The target is a FaeA/PapI family transcriptional regulator from Escherichia coli: MNKNIAENIISFMEGQKKSAGRTFFSSREIAGAISLTVHQVRTGLEMLQAAGVVEKVKVRGENAWRWYLF

The starting binder is a nanobody: QVQLVESGGGLVQAGASLRLSCAASGSTSTFRILFMGWYRQAPGKQRELVAAIYSPRGTINYADSVKGRFTISRDRAKNMVYLQMNSLKPEDTAVYYCNFHTKLGEILDISWGQGTQVTVSS

Computed backbone of the complex, before any changes:
């Protein structure tokens, strides 16, 4: 796994949490923001979930998966 | 799904203190709480984050306008969150809302209380 991908993901998510109070994100949104493929981002997010940094969730009332930043 | 009940709002003079409380109750005892926070909304303005606790690490964040004056705290055993508001200013006048993010299985719920009015007279 490329450590730079995971670092870029968490940098974006933490930045959004600090600046806008955001706690959950889609893979497509992250991929667009850091100029990676959705597949690369999902792989990085799975690594971060294994490390306890994020968690995959389904927001009630929405038909889509999101990644929750702790 | 959890239901949130705020209390502790009121009308006070500038410089006074108030303590807001938020109690979570609901159908299942197996949910995890991921976020507990206070937002406020003044007339004609957007709702803004005031203070939050992010579980499980307990990281706390405050809006710049309230740092040093407000303190968020929690009672994990009772599923309670509090906002101690000291040195209140007229600019703090708003409806204050409690917000929880809870998870049961894979489902994330975002719950809002109905709000409690805080009015600070000059």
């Amino acid at each position: 796994m490329n450590k730079n991908i995971a670092e870029n993901i968490i940098s974006f998510m933490e930045g959004q949490k600090k600046s806008a109070g955001r706690t959950f994100f889609s893979s497509r949104e992250i991929a667009g923001a850091i100029s990676l493929t959705v597949h690369q981002v999902r792989t990085g997010l799975e690594m971060l979930q294994a490390a306890g940094v994020v968690e995959k969730v389904k927001v009630r009332g929405e038909n889509a998966w999101r990644w929750y930043l702790f | 799904q959890v239901q949130l009940v705020e209390s502790g709002g009121g009308l006070v003079q500038a410089g006074a203190s108030l303590r807001l409380s938020c109690a979570a109750s609901g159908s299942t005892s197996t949910f995890r709480i991921l976020f507990m926070g206070w937002y406020r909304q003044a007339p004609g303005k957007q709702r803004e984050l005031v203070a939050a606790i992010y579980s499980p690490r307990g990281t706390i964040n405050y809006a710049d306008s309230v740092k040093g004056r407000f303190t968020i705290s929690r009672d994990r055993a009772k599923n309670m969150v509090y906002l101690q508001m000291n040195s209140l200013k007229p600019e703090d006048t708003a409806v204050y809302y409690c917000n929880f993010h809870t998870k049961l299985g894979e489902i994330l719920d975002i719950s809002w209380g109905q709000g409690t009015q805080v009015t600070v007279s000059s």

Residues are numbered sequentially along each chain, without an antibody numbering scheme. The site on the target spans a helical stretch carrying Lys17 and Lys18, a loop with Gly21, Thr23 and Phe24, strand residues Glu55 to Val59 and Tyr68, and the loop residues Arg60, Trp65 and Phe70. The nanobody's CDR3 runs along the strand, while CDR1 and CDR2 reach toward Phe70 and the helix.

All structures and binding outcomes here come from computation, not measurement. Each mutant is compared with the parent, the best design up to that point, and its edits are carried forward only if it becomes the new parent.

## Mutant 1: L34I

The binder's Leu34, in CDR1, packs against the target's Tyr68 and Phe70. Changing it to isoleucine is computed to be neutral. Ile34 touches both rings, although binder Ile107 loses contact with target Lys58. Either aliphatic shape seems to suit this aromatic patch.

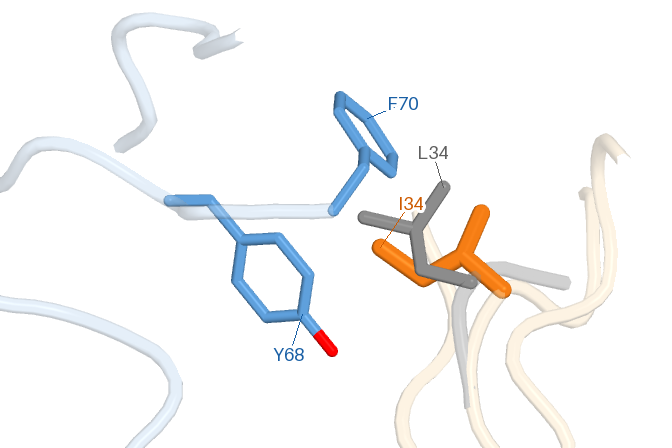
L34I beside target Tyr68 and Phe70, with the old side chain gray, the new one orange and target residues blue. In every panel, a dashed line is a polar contact in that particular model; the discussion ignores those that don't recur across predictions.

## Mutant 2: R32Y

Arg32, also in CDR1, forms a salt bridge with the target's Glu55. Tyrosine here makes no appreciable difference to predicted binding. It finds no lasting contact, which suggests that the lost bridge contributes little.

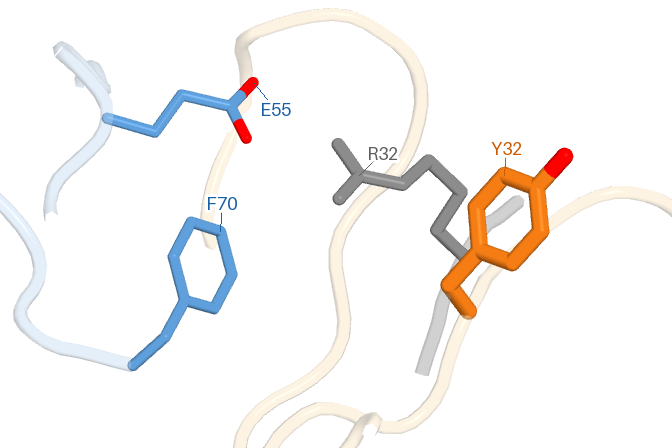
R32Y with target Glu55 and Phe70.

## Mutant 3: L108F

In CDR3, Leu108 nestles among the target's Phe24, Val57, Val59 and Tyr68, and its backbone hydrogen-bonds to that of Lys58 and Arg60. Phenylalanine is computed to be strongly unfavorable. The mutant cannot be placed reliably on the target, so its contacts are unknown. A rigid ring may be too bulky for this hydrophobic pocket.

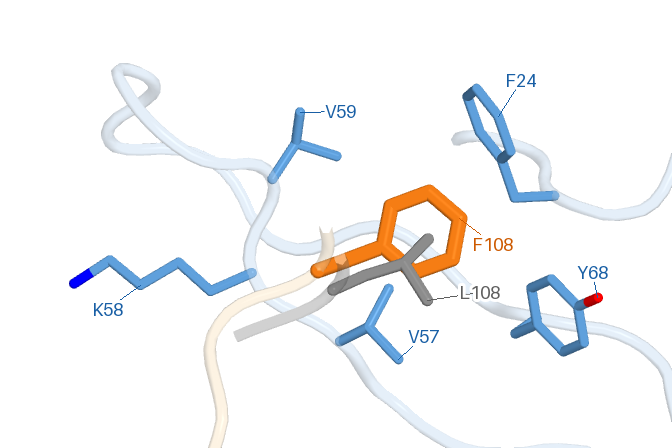
L108F amid target Phe24, Val57, Lys58, Val59 and Tyr68.

## Mutant 4: H101F

His101 of CDR3 lies against the target's Thr23 and Tyr68 and hydrogen-bonds to the latter. The swap to phenylalanine is computed to be very unfavorable. The new ring touches target Phe24 instead. Binder Leu34 and Asn61 gain hydrogen bonds, but Leu34 leaves target Phe70 and Leu108 leaves Tyr68. A side chain unable to hydrogen-bond probably suits this hydroxyl-lined spot poorly.

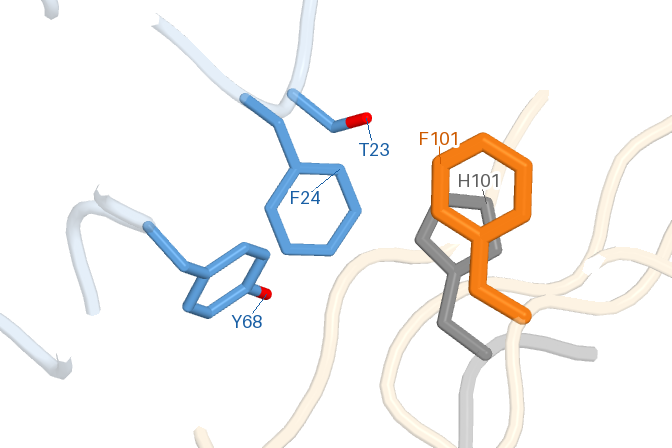
H101F near target Thr23, Phe24 and Tyr68.

## Mutant 5: I110Y

The binder's Ile110, in CDR3, rests on the target's Phe24. Tyrosine in its place is computed to be unfavorable. It still meets Phe24, so the contacts do not explain the drop, though its greater size may be awkward here.

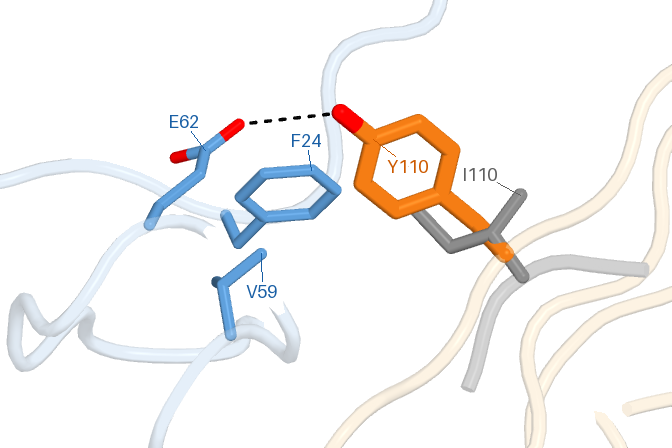
I110Y with target Phe24, Val59 and Glu62.

## Mutant 6: H101M

Methionine replaces His101, the binder's partner for target Thr23 and Tyr68. The computed effect is strongly unfavorable, and no dependable binding arrangement emerges. Since a flexible nonpolar chain fares as badly as a rigid one, the missing polar group is a likely cause.

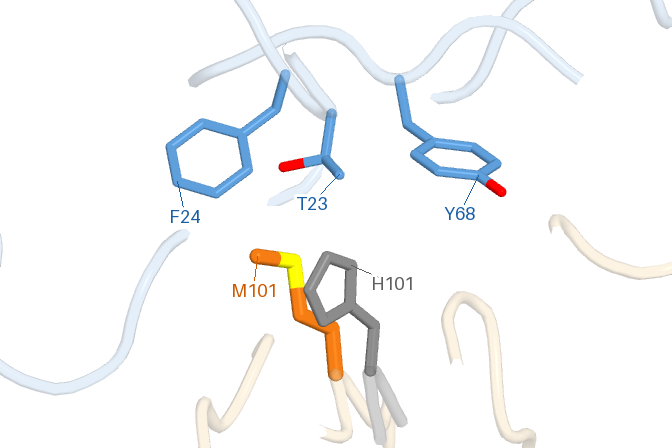
H101M near target Thr23, Phe24 and Tyr68.

## Mutant 7: K103N

Lys103 in CDR3 lies along the target's Glu55 and Val57, forming a salt bridge with Glu55. Shortening it to asparagine leaves predicted binding about the same. Asn103 only grazes Glu55, and binder Ile107 slips off target Lys58. This second bridge to Glu55 also looks dispensable, perhaps because water competes well for surface charges.

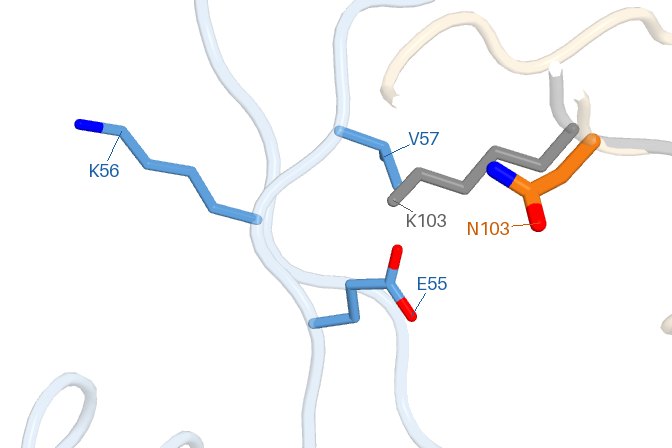
K103N beside target Glu55, Lys56 and Val57.

## Mutant 8: I107Y

The binder's Ile107 leans on the target's Lys58 and Arg60. Tyrosine is computed to be neutral and keeps both contacts. Neighboring side chains on an extended strand point opposite ways, so this one probably faces away from the pocket holding Leu108 and has room for a ring.

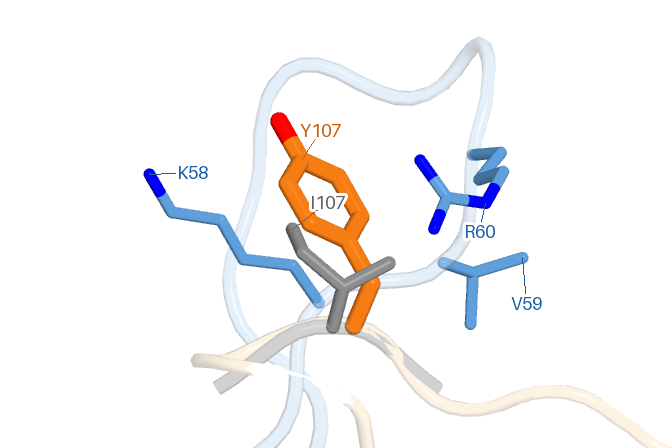
I107Y along target Lys58, Val59 and Arg60.

## Mutant 9: Y54D/E106Q

Tyr54 in CDR2 packs against the target's Lys17 and Thr23. Glu106 in CDR3 touches target Trp65 and pairs backbone to backbone with Lys58. Together, aspartate at 54 and glutamine at 106 are computed to be favorable, and this mutant becomes the parent.

Asp54 gives up Thr23 but forms a salt bridge with Lys17. Gln106 keeps the old contacts and adds a hydrogen bond to the backbone of target Lys56. Elsewhere, binder Asn61 settles against target Lys18, while Arg32, Pro56 and Ile107 let go of target Glu55, Phe70 and Lys58, respectively. The new charge pair and the new hydrogen bond could each help, and neither edit is tested alone.

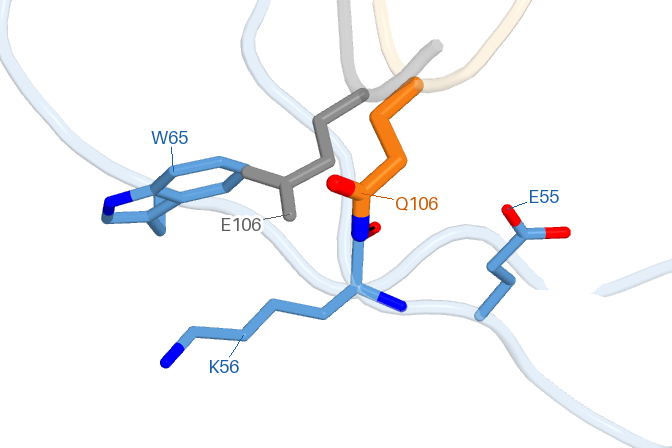
The E106Q edit with target Glu55, Lys56 and Trp65.

## Mutant 10: L108F

Phenylalanine is now tried in the new parent, where Leu108 still sits among target Phe24, Val57, Val59 and Tyr68. Once again it is computed to be highly unfavorable. The backbone hydrogen bonds survive, but the ring reaches only Val57 and Tyr68. Binder Leu34, Lys103 and Gln106 also lose packing on target Phe70, Glu55 and Trp65, respectively, as though a poor fit in the pocket disturbs the surrounding interface.

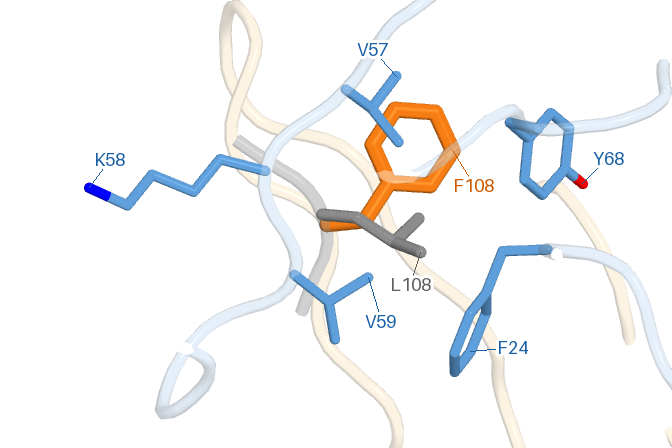
L108F amid target Phe24, Val57, Lys58, Val59 and Tyr68.

## Mutant 11: I110V

Ile110, the binder residue resting on target Phe24, is trimmed by one carbon to valine. This edit is computed to be favorable and joins the parent. Val110 keeps the same contact, so no new interaction accounts for the gain. Taken with the tyrosine result, it suggests that a compact side chain fits best.

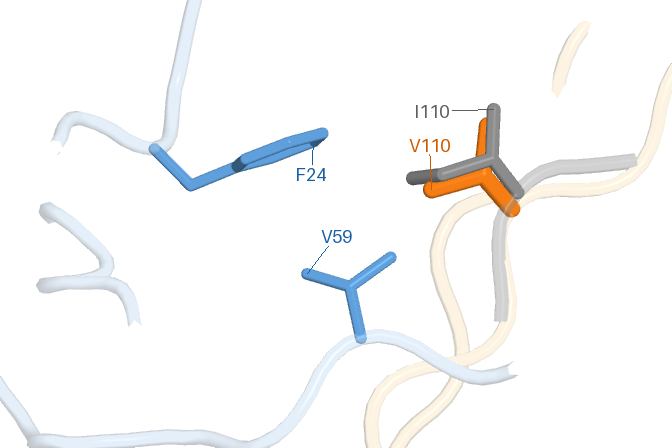
I110V next to target Phe24 and Val59.

## Mutant 12: L108Y

Tyrosine replaces the binder's Leu108 in the pocket of target Phe24, Val57, Val59 and Tyr68. The result is computed to be unfavorable. Tyr108 hydrogen-bonds to target Glu55 and keeps its backbone pairing, but no longer packs on Tyr68. Among other shifts, binder Phe35 and His101 gain packing, while Gln106 loses its backbone bond to target Lys58. The hydroxyl may offset part of the cost of a ring, yet leucine still appears the better shape.

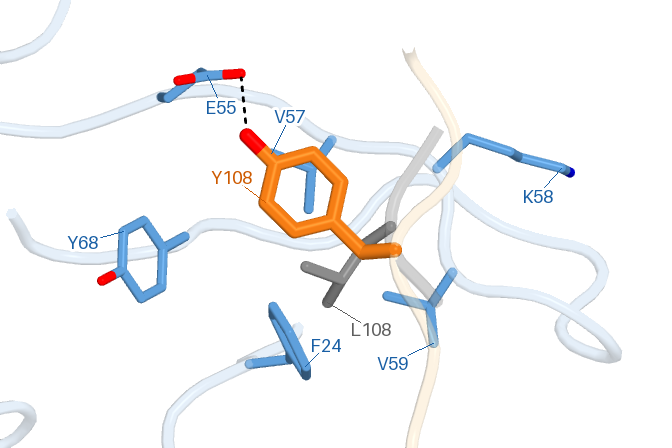
L108Y with target Phe24, Glu55, Val57, Lys58, Val59 and Tyr68.

## Mutant 13: H101E

In the current parent, His101 both packs against and hydrogen-bonds to the target's Thr23 and Tyr68. Glutamate is computed to be favorable, giving a new parent. Glu101 retains both hydrogen bonds while giving up the packing on Tyr68, and binder Phe35 gains contact with target Lys17. A carboxylate is a good acceptor for two hydroxyl groups, which may explain why it improves on histidine when phenylalanine and methionine do not.

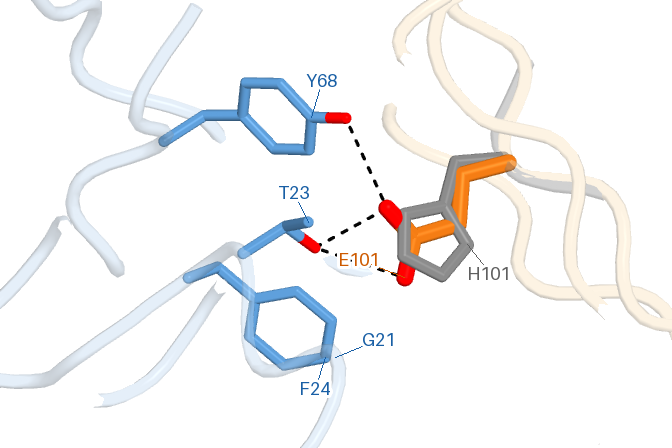
H101E near target Gly21, Thr23, Phe24 and Tyr68.

## Mutant 14: D54S/N61R

In CDR2, Asp54 holds the salt bridge to target Lys17, and Asn61 packs against target Lys18 and hydrogen-bonds to its backbone. Serine and arginine in these positions are computed to be strongly unfavorable. Ser54 makes only a hydrogen bond to Lys17, and Arg61 hardly reaches either lysine. Binder Phe35 and Leu49 also come away from target Gly21 and Ala20. Removing a negative charge and adding a positive one beside two lysines is plausibly costly, though the blame cannot be divided between the edits.

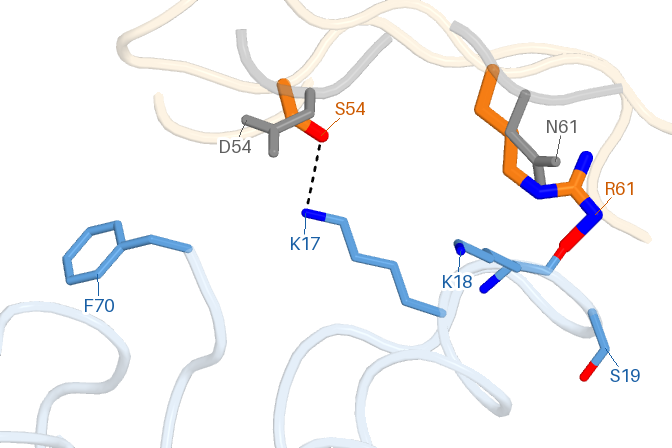
D54S/N61R with target Lys17, Lys18, Ser19 and Phe70.

## Mutant 15: Q106N

The binder's Gln106 touches target Trp65, pairs with the Lys58 backbone and hydrogen-bonds to the Lys56 backbone. The shorter asparagine is computed to be neutral. It loses only the bond to Lys56, which therefore seems to matter little.

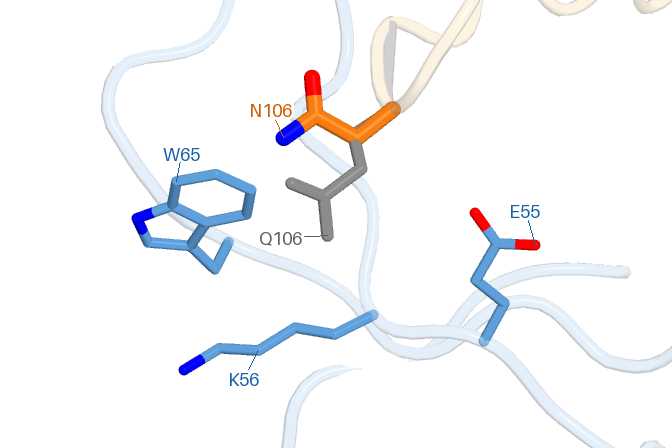
Q106N beside target Glu55, Lys56 and Trp65.

## Mutant 16: F35Y

Phe35 in CDR1 covers the target's Lys17, Gly21 and Thr23. Adding a hydroxyl to make tyrosine has no clear computed effect. The ring keeps all three contacts, and the hydroxyl apparently finds no partner on the target.

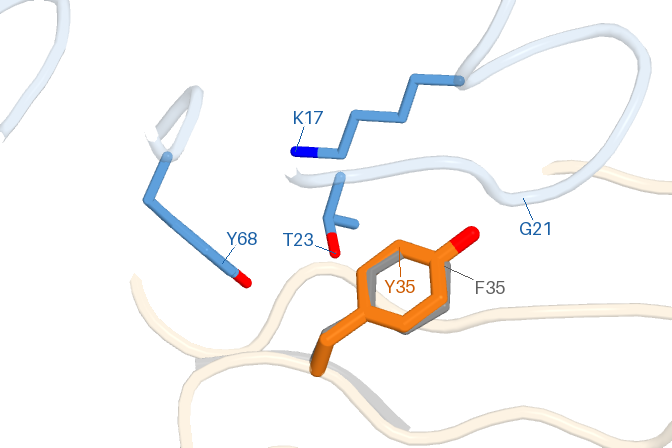
F35Y with target Lys17, Gly21, Thr23 and Tyr68.

## Mutant 17: Q106F

Phenylalanine takes the place of Gln106, which contacts target Lys56, Lys58 and Trp65. Predicted binding is essentially unchanged. Phe106 trades the Lys56 hydrogen bond for packing on Lys58, keeping Trp65 and the backbone pairing. The position seems to depend more on its backbone than on its side chain.

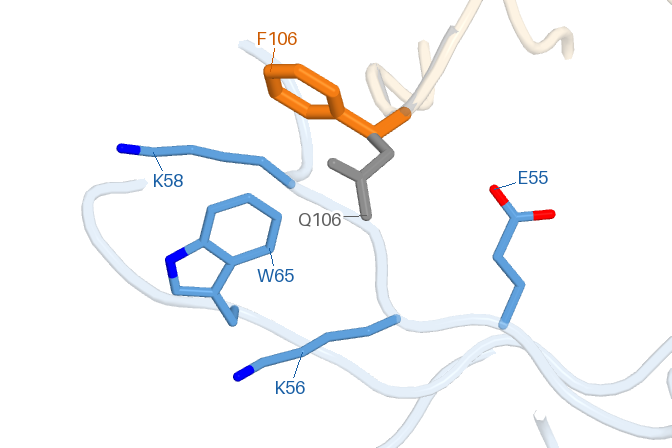
Q106F with target Glu55, Lys56, Lys58 and Trp65.

## Mutant 18: R32L

In this parent, the binder's Arg32 merely brushes target Phe70. Leucine is computed to be neither favorable nor unfavorable. Like tyrosine earlier, it makes no persistent contact, consistent with a position on the fringe of the interface.

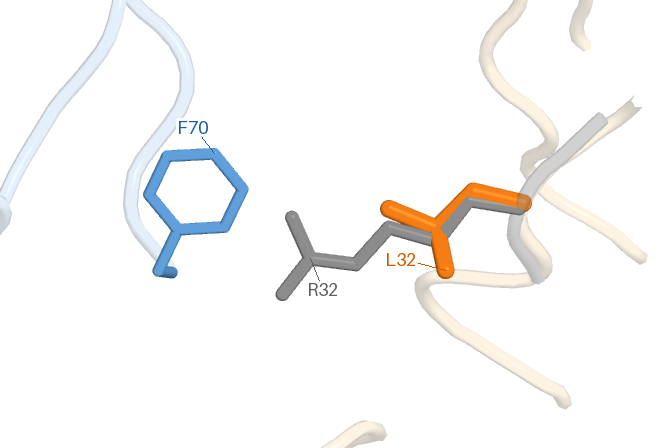
R32L near target Phe70.

## Mutant 19: E101V/V110P

The binder's Glu101 hydrogen-bonds to target Thr23 and Tyr68, while Val110 sits on target Phe24. Valine at 101 with proline at 110 is computed to be very unfavorable. Val101 scarcely touches either partner, Pro110 packs against Phe24 and Val59, and binder Lys103 loses packing on target Glu55. The lost hydrogen bonds fit the earlier pattern at 101, but proline may also strain the loop, and the two effects are not separated.

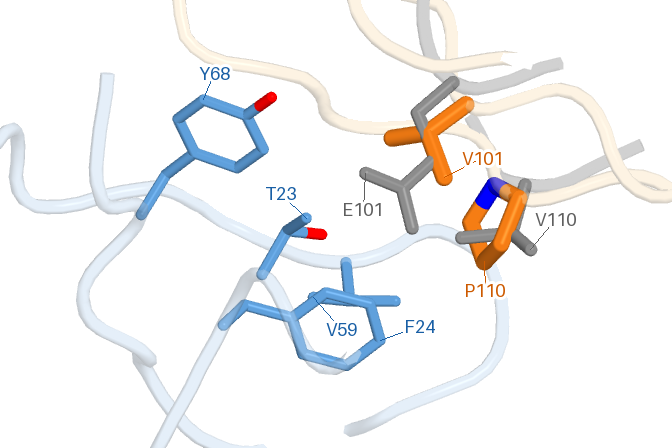
E101V/V110P with target Thr23, Phe24, Val59 and Tyr68.

## The resulting design

The best design overall is mutant 13, carrying Y54D/H101E/E106Q/I110V: QVQLVESGGGLVQAGASLRLSCAASGSTSTFRILFMGWYRQAPGKQRELVAAIDSPRGTINYADSVKGRFTISRDRAKNMVYLQMNSLKPEDTAVYYCNFETKLGQILDVSWGQGTQVTVSS

Its interface is modelled with confidence, and its predicted binding is far better than that of the starting nanobody.

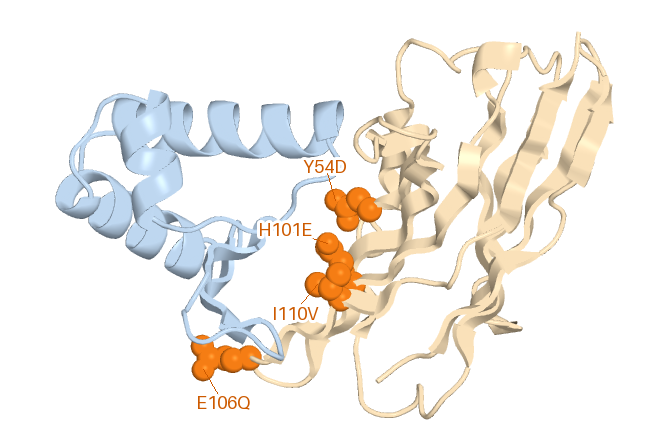
The final complex, with the target pale blue, the binder pale orange and side chains that differ from the start as orange spheres.

The predictions favor a CDR3 that pairs its backbone with the target's Lys58 and Arg60 and places Leu108 in the pocket of Phe24, Val57, Val59 and Tyr68. They favor a hydrogen-bonding side chain at binder position 101, with glutamate the best tried, facing target Thr23 and Tyr68, and a compact valine at 110 against Phe24. Near the target's Lys17 and Lys18, they favor Asp54 with Asn61, although that evidence comes only from paired edits.

Binder positions 32, 34, 35, 103, 106 and 107 tolerate the replacements tried, and neither salt bridge to target Glu55 looks essential on its own. The changes to avoid are aromatic rings at 108, tyrosine at 110, nonpolar side chains at 101 and, probably, a shift toward positive charge opposite the lysines of the helix.